An aspartate on a helix of the target, a lipoprotein from Alphaproteobacteria, lay against CDR2 of the starting nanobody, with leucines to one side and charged residues around it. Nothing was measured experimentally: all structures and binding effects were computational predictions.

Target sequence: MARDFAALMRAKGAAAALVACLSLAACDGREESAIDNLANGANAAQVQNNLQAEARTLLEPLKPPEPGTPGGLPDDGTPLEEGAIDPDGPQGAAQLVQGYYGLLEERRFDEAQDLWNDQSAVGAEDAEAFARRFRSFSEIHANIGAPGQIEGAAGSLYVTVPVQVYGRLAANGKPWYRLRQVTLRRANDVPGSSDADRRWHIEAIGPYVPPENQDAASNVAE

Starting nanobody: EVQLQASGGGLVQAGGSLRLSCAASGSNFIVLPMAWYRQSPGKERELVAKSGFRKSTYADSVKGRFTISNDAAKNTVDLQMNSLKPEDTAVYYCNALVVIGTPGGSRLLEVWGQGTQVTVSS

This is the structural model for those sequences.
Amino acid sequence: MARDFAALMRAKGAAAALVACLSLAACDGREESAIDNLANGANAAQVQNNLQAEARTLLEPLKPPEPGTPGGLPDDGTPLEEGAIDPDGPQGAAQLVQGYYGLLEERRFDEAQDLWNDQSAVGAEDAEAFARRFRSFSEIHANIGAPGQIEGAAGSLYVTVPVQVYGRLAANGKPWYRLRQVTLRRANDVPGSSDADRRWHIEAIGPYVPPENQDAASNVAE
Amino acid sequence: EVQLQASGGGLVQAGGSLRLSCAASGSNFIVLPMAWYRQSPGKERELVAKSGFRKSTYADSVKGRFTISNDAAKNTVDLQMNSLKPEDTAVYYCNALVVIGTPGGSRLLEVWGQGTQVTVSS
């Protein structure tokens, strides 16, 4: 009787988890994707806790961490390149990332999604699902870091761009910020590739990994 | 400063063809999607075609007749207009989203070209 009630509670929990997983699989299963595209902290439970602590507070200024400090972009002192930007080079990739977050800032989500590789998980989702990733934010901004080196693999070229994403939560106006890393891909200049394939597209957005930690991350499995 | 220069308009008979061209010029910028809009007298400006990064999109009224193409190396977008109808008569405007580098950082801007008149006679 109590044992059957516990099994019933688990069965209802499984059904509720299935419905919640379908709802929260868009959120929870996609929360890592939302974090990969935007900073964490959009969790409704965390927003509710912050609301209790900050009720009726005036909006705080947006003050993301300075470069070279924890939470800030690297301060590597690399000089800006002079002259025309090569759209197919590292600086062109960084400018595309700026354009992406600029479109998110203006809530032009269809145009922002257009910058993704259409075969990527984010690029392939429907437009409404993409836009839903950003419903928890009232403001979205980004500081774009220096692009890494272009690397080749399997007929493609890749580059990474560090980004400090910041803004405000929609529920309470609270500031947030997070370091991310945008990976861009384009086809190499090989026979059979189209002009469209040879443009930079967003392939993935994920946690920022400093260069000195990339070798350690690859070796952690031991 | 980024400017868009459009060309290729003119007068053409119904059933004819025209090719519009638009070039972006300036310093220290990249071009994102480019587009063509049109405006007929007494009507609102409407999207004709957009050359996105993944695919091009078209207004229903021009599908199969118009083709948008770009050349990213030259920062140009062209609109090939075939099987023109009197209803296609309008001022055509090119449009681009650009990212401009400044000493204070980069900035996203929407830029419009000057219009070019297309007139399709019966």
């Amino acid at each position: 009787m109590a044992r059957d009630f516990a099994a019933l509670m688990r069965a209802k929990g499984a059904a509720a988890a299935l419905v919640a997983c379908l709802s929260l699989a868009a959120c929870d299963g996609r929360e890592e994707s939302a974090i990969d595209n935007l900073a964490n902290g959009a969790n409704a439970a965390q927003v509710q806790n912050n609301l209790q602590a900050e009720a009726r507070t005036l909006l705080e200024p947006l003050k993301p961490p300075e470069p070279g400090t924890p939470g800030g972009l690297p301060d590597d002192g690399t000089p800006l390149e002079e002259g025309a930007i090569d759209p197919d080079g590292p600086q062109g990739a960084a400018q595309l990332v700026q354009g992406y977050y600029g479109l998110l800032e203006e809530r032009r989500f269809d145009e922002a999604q257009d910058l993704w590789n259409d075969q990527s998980a984010v690029g392939a989702e429907d437009a409404e699902a993409f836009a839903r990733r950003f419903r928890s934010f009232s403001e979205i901004h980004a500081n774009i870091g220096a692009p890494g080196q272009i690397e080749g693999a399997a007929g493609s070229l890749y580059v990474t761009v560090p980004v400090q994403v910041y803004g405000r939560l929609a529920a309470n106006g609270k500031p947030w910020y997070r370091l991310r890393q945008v990976t861009l891909r384009r086809a190499n200049d090989v026979p059979g590739s189209s002009d469209a394939d040879r443009r930079w597209h967003i392939e993935a957005i994920g946690p920022y990994v400093p260069p000195e930690n990339q070798d350690a991350a690859s070796n952690v499995a031991e | 400063e980024v400017q868009l220069q459009a060309s290729g308009g003119g007068l053409v008979q119904a059933g004819g063809s025209l090719r519009l061209s638009c070039a972006a010029s300036g310093s220290n910028f990249i071009v994102l999607p480019m587009a063509w809009y049109r405006q007929s007298p007494g009507k609102e400006r409407e999207l004709v075609a957009k050359s996105g990064f993944r695919k091009s999109t078209y207004a229903d009224s021009v599908k199969g007749r118009f083709t948008i193409s770009n050349d990213a190396a030259k920062n140009t977008v062209d609109l090939q207009m075939n099987s023109l109808k009197p209803e296609d008569t309008a001022v055509y405007y090119c449009n681009a989203l650009v990212v401009i580098g400044t000493p204070g950082g980069s900035r996203l801007l929407e830029v419009w070209g000057q219009g070019t008149q297309v007139t399709v006679s019966s």

Residues were numbered sequentially along each chain, without an antibody scheme. The aspartate, target Asp114, hydrogen-bonded to the backbone of binder Phe53 and Arg54. Each mutant was made from the best binder so far, called the template, and only improvements were carried forward.

The mutant changing leucine 97 to tyrosine had lower predicted affinity than the template. In CDR3, the leucine had rested against target Arg108. Tyrosine added a hydrogen bond to it and reached target Leu103 and Glu111, so the contacts did not explain the decline.

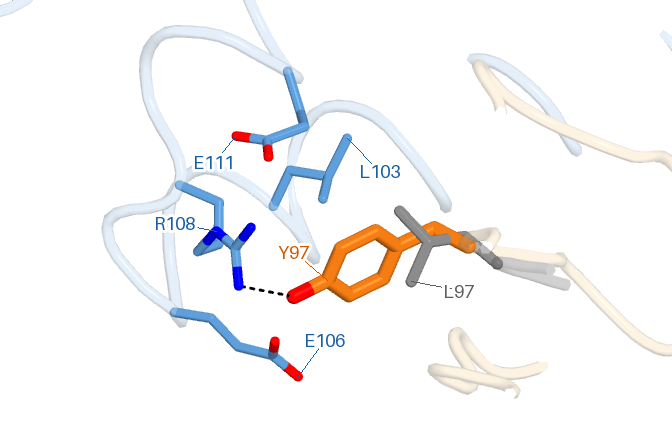
Leucine 97 (gray, old) to tyrosine (orange, new), with target Leu103, Glu106, Arg108 and Glu111 in blue. Only one of the repeated predictions is pictured each time, with dashes for its possible hydrogen bonds; the description keeps to bonds found in a majority of the models.

For the binder carrying glycine 52 to arginine, modelled association was disfavored relative to the template. This CDR2 glycine had only grazed target Asp114, whereas arginine formed a salt bridge with it. Binder Lys50 switched from target Glu111 to Asp114, and binder Phe53 lost its Leu96 contact and backbone bond to Asp114, suggesting that the added bulk displaced the loop.

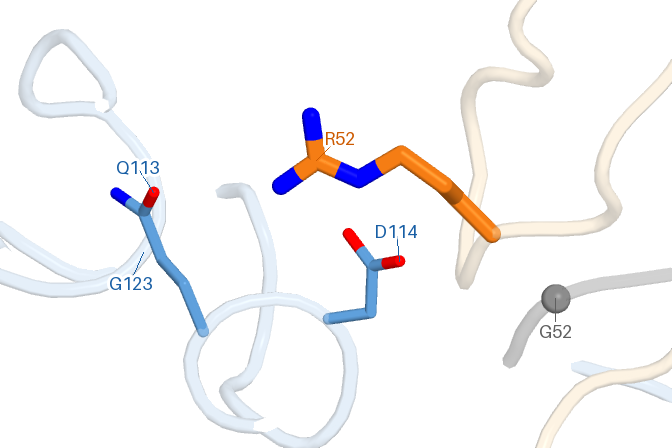
Glycine 52 to arginine, with target Gln113, Asp114 and Gly123.

Swapped into the template, phenylalanine 53 to proline greatly impaired predicted binding. The aromatic residue had lain among target Leu96, Asp114, Leu115, Arg199 and His201. Proline no longer reached Leu96 or Arg199 and, lacking an amide hydrogen, could not donate a backbone bond to Asp114. Binder Arg54 also lost its hold on that aspartate.

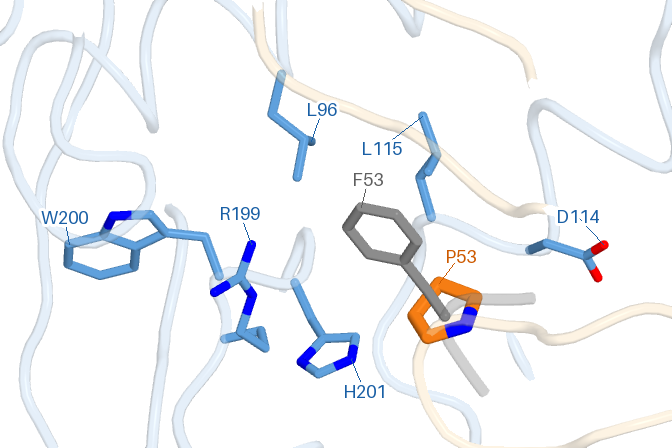
Phenylalanine 53 to proline, with target Leu96, Asp114, Leu115, Arg199 and His201.

Phenylalanine 29 to tyrosine and serine 106 to arginine were examined together, and computed binding was greatly diminished. Binder Phe29 in CDR1 had brushed target Ile85, and Ser106 in CDR3 had contacted target Gln98. The mutant could not be placed reliably on the target, and neither replacement could be blamed individually.

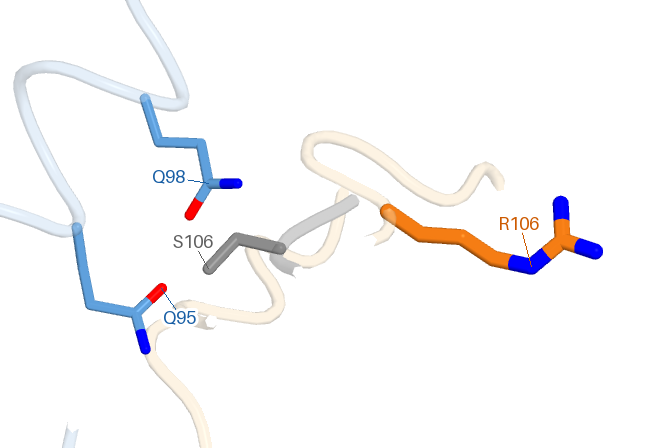
Serine 106 to arginine, with target Gln95 and Gln98.

With phenylalanine 29 to tryptophan and leucine 32 to arginine in place, predicted engagement was far worse than the template's. Binder Leu32 had covered target Gly99, where a charged side chain might fit poorly. However, the model gave no trustworthy arrangement, and the larger ring at 29 could equally have been responsible.

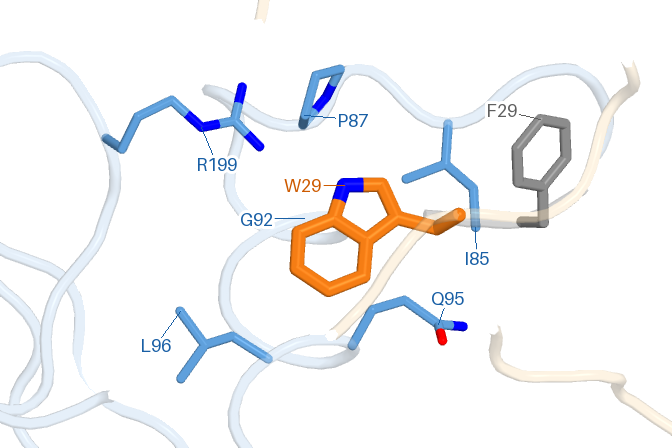
Phenylalanine 29 to tryptophan, with target Ile85, Pro87, Gln95 and Leu96.

The asparagine 28 to tyrosine mutant had lower predicted affinity. The CDR1 asparagine had leaned on target Ile85, while tyrosine lay against target Glu82 and Gly83 instead. Leaving a hydrophobic partner for a more polar stretch of loop was probably a poor exchange.

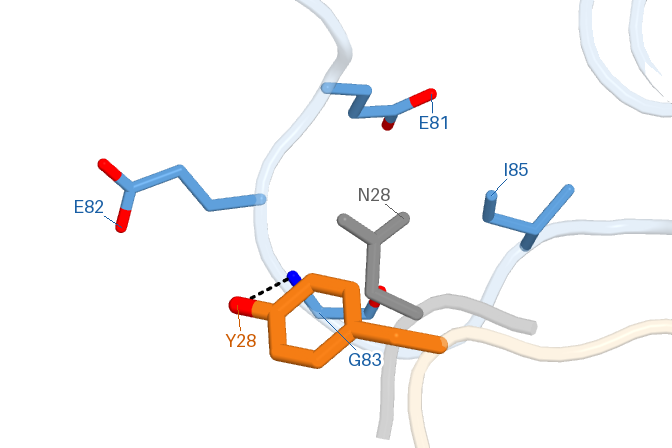
Asparagine 28 to tyrosine, with target Glu82, Gly83 and Ile85.

For the binder carrying leucine 32 to phenylalanine, computed association was disfavored. Both side chains covered target Gly99, but binder Ile30 lost contact with target Leu96, and binder Arg54 moved a hydrogen bond from the backbone of target Gly123 to that of Trp116. The rigid ring may have nudged CDR1 off the helix.

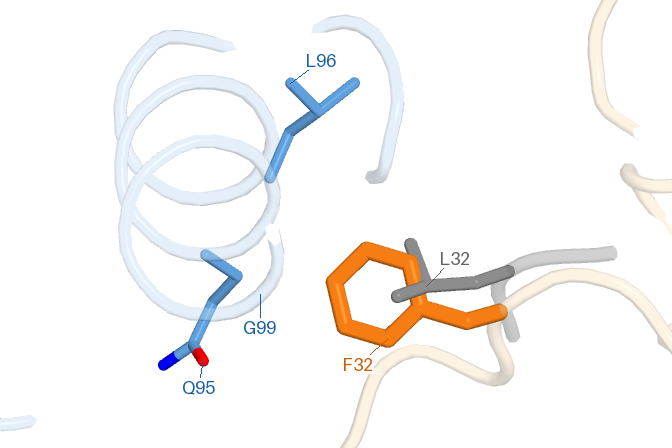
Leucine 32 to phenylalanine, with target Gln95, Leu96 and Gly99.

Introduced into the template, proline 33 to methionine boosted predicted binding and was retained. Proline had skimmed target Asp114, and methionine only skimmed target Arg108 and Glu111. The benefit of this CDR1 replacement therefore seemed indirect: binder Phe53 reached target Trp200, while binder Arg54 traded its bond to target Gly123 for a salt bridge with Asp118 and contact with His201.

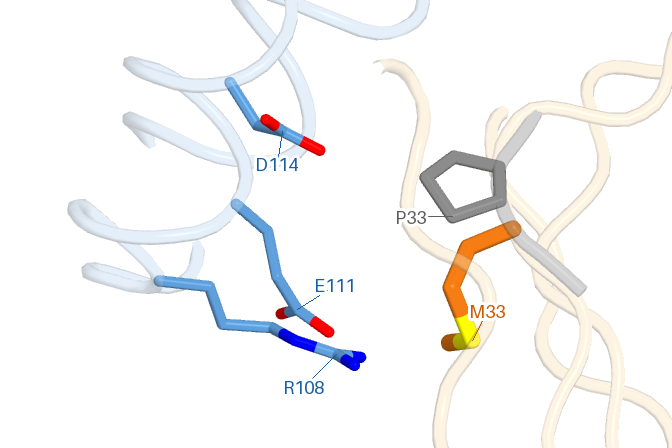
Proline 33 to methionine, with target Arg108, Glu111 and Asp114.

When leucine 97 to glutamate was examined, modelled binding fell sharply. Leucine had contacted target Leu103 and Arg108 in this template. Glutamate formed a salt bridge with Arg108, but the nonpolar packing disappeared and binder Glu110 lost its own bridge to that arginine. The new charge apparently just competed with an existing one.

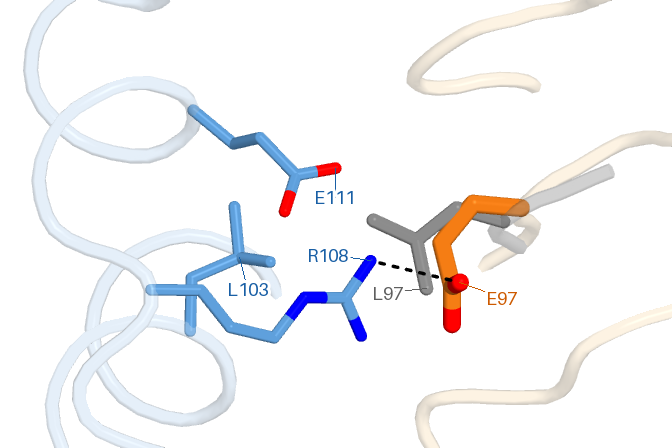
Leucine 97 to glutamate, with target Leu103, Arg108 and Glu111.

With glycine 52 to histidine and arginine 107 to threonine in place, the target was predicted to be engaged less well. Histidine contacted target Asp114 and Leu115 and bonded to the Asp114 backbone, while position 107 lost a marginal contact with target Gln98. Binder Lys50 and Phe53 suffered the same losses as with arginine at 52, pointing to crowding there, although the two replacements were not separated.

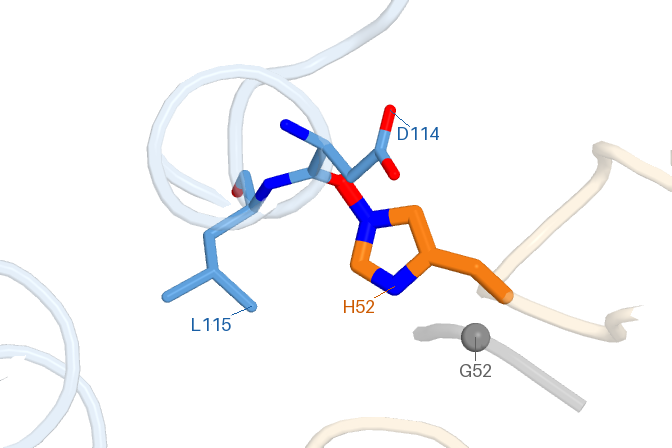
Glycine 52 to histidine, with target Asp114 and Leu115.

The valine 99 to tyrosine mutant had much lower computed affinity. The CDR3 valine had fitted against target Gln95 and Gln98, with a backbone bond to Gln95. Tyrosine left Gln95 and lay on target Gln98 and Gly99, while CDR1 lost contacts with target Ile85 and Pro87. The ring was probably too large to sit so close to the helix.

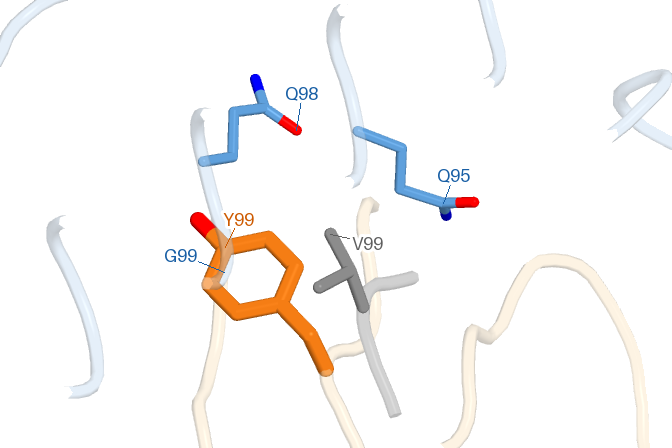
Valine 99 to tyrosine, with target Gln95, Gln98 and Gly99.

For the binder carrying phenylalanine 53 to tyrosine, predicted association was favored, and this mutant became the template. The residue kept all its partners and added a hydrogen bond to the backbone of target Trp200. The hydroxyl likely supplied a polar anchor without disturbing the ring's fit, although binder Leu97 lost contact with target Leu103.

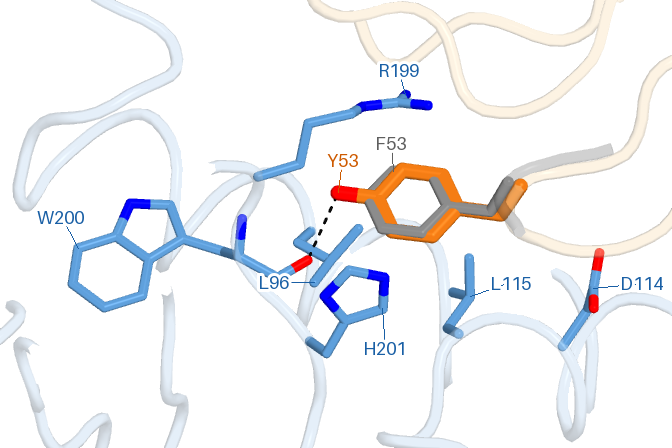
Phenylalanine 53 to tyrosine, with target Leu96, Asp114, Leu115 and Trp200.

Swapped in together, lysine 55 to threonine and proline 103 to glycine boosted modelled binding, and both were kept. Threonine preserved lysine's packing and backbone bond with target Asp114 and added a side-chain hydrogen bond. Glycine lightly touched target Gln91, where proline had lacked a steady partner. Binder Asn28 and Thr102 gained contacts with target Ile85, and binder Gly101 took over from Val99 in bonding to target Gln95. Either the new hydroxyl or a more flexible CDR3 could have contributed.

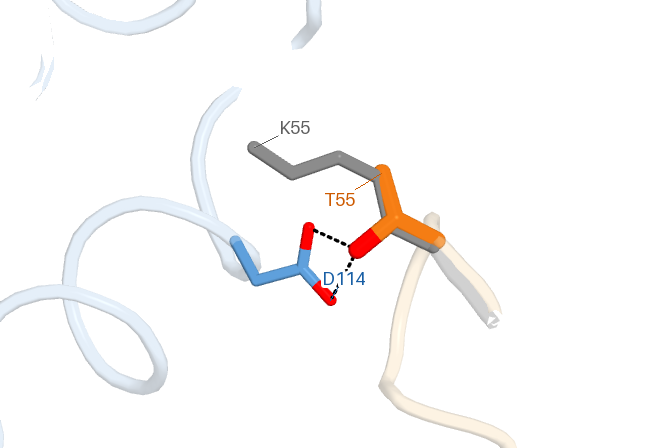
Lysine 55 to threonine, with target Asp114.

Threonine 102 to valine was examined next, and predicted binding was essentially unaffected, so threonine stayed. These similarly shaped side chains both rested on target Ile85, suggesting that this CDR3 contact did not need the hydroxyl.

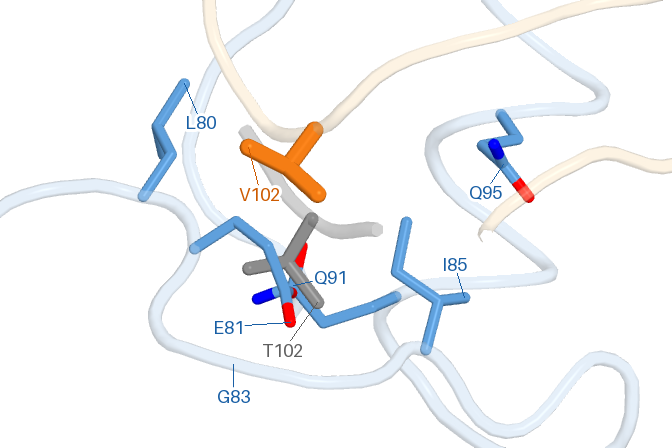
Threonine 102 to valine, with target Leu80, Ile85 and Gln91.

With tyrosine 53 to phenylalanine and threonine 102 to isoleucine in place, computed engagement roughly matched the template's, and neither was adopted. Position 53 lost its bonds to target Arg199 and Trp200, and binder Arg54 rearranged its contacts, while isoleucine reached target Leu80 as well as Ile85. The extra hydrophobic contact may have offset the missing tyrosine hydroxyl.

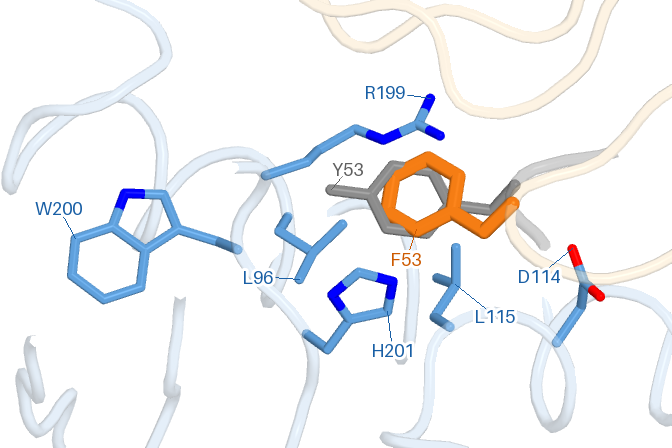
Tyrosine 53 to phenylalanine, with target Leu96, Asp114, Arg199 and Trp200.

The serine 106 to glycine mutant had predicted affinity similar to the template's and was set aside. Serine's hydrogen bond to target Gln98 gave way to a faint contact, and binder Ala72 left target Arg199. Neither interaction appeared to contribute much.

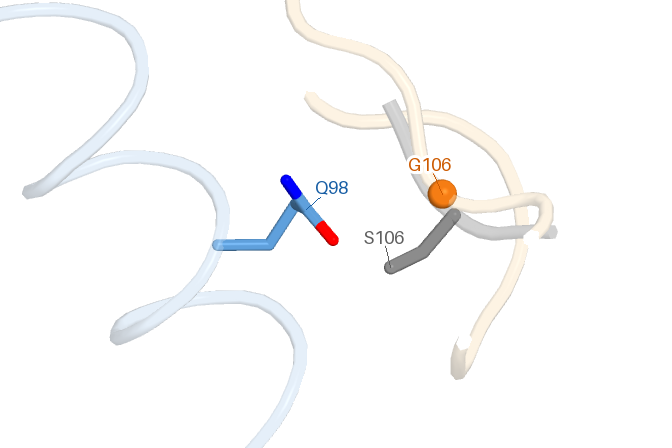
Serine 106 to glycine, with target Gln98.

For the binder carrying isoleucine 30 to glutamine, modelled association was on par with the template, which stayed unchanged. Isoleucine had nestled against target Pro87, Gln95 and Leu96. Glutamine kept Pro87 and hydrogen-bonded to target Gln95 and the Gly92 backbone, so polar bonds, with new contacts elsewhere, plausibly compensated for lost packing.

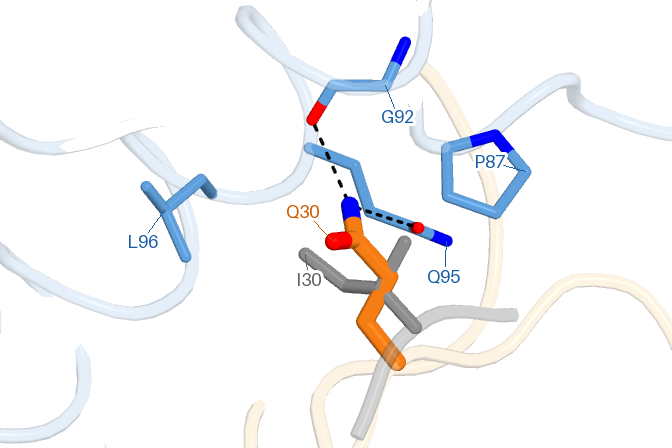
Isoleucine 30 to glutamine, with target Pro87, Gly92, Gln95 and Leu96.

The best design combined proline 33 to methionine, phenylalanine 53 to tyrosine, lysine 55 to threonine and proline 103 to glycine. It was predicted to bind far better than the starting nanobody, with a confidently modelled interface.

Final nanobody: EVQLQASGGGLVQAGGSLRLSCAASGSNFIVLMMAWYRQSPGKERELVAKSGYRTSTYADSVKGRFTISNDAAKNTVDLQMNSLKPEDTAVYYCNALVVIGTGGGSRLLEVWGQGTQVTVSS

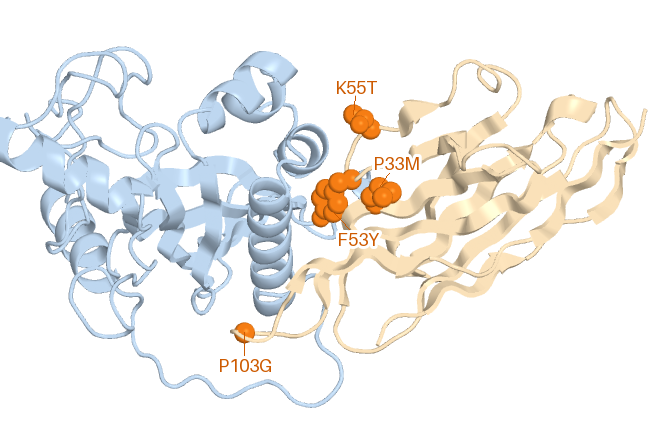
The final complex, with the target pale blue, the binder pale orange and side chains that differ from the start as orange spheres.

Overall, the predictions favored a binder whose CDR2 backbone at positions 53 to 55 bonded to target Asp114. They favored glycine at 52 and an aromatic residue at 53, preferably tyrosine, among target Leu96, Leu115, Arg199 and His201. Methionine at 33 helped, as did threonine at 55 paired with glycine at 103. Compact aliphatic residues at binder 32, 97 and 99 suited the target surface from Gln95 to Arg108, while binder Lys50 and Glu110 paired with target Glu111 and Arg108. Binder positions 30, 102 and 106 tolerated glutamine, valine and glycine, respectively. The predictions disfavored bulk at 52, proline at 53, glutamate at 97, the aromatic rings tried at 28, 32, 97 and 99, and both double replacements involving 29.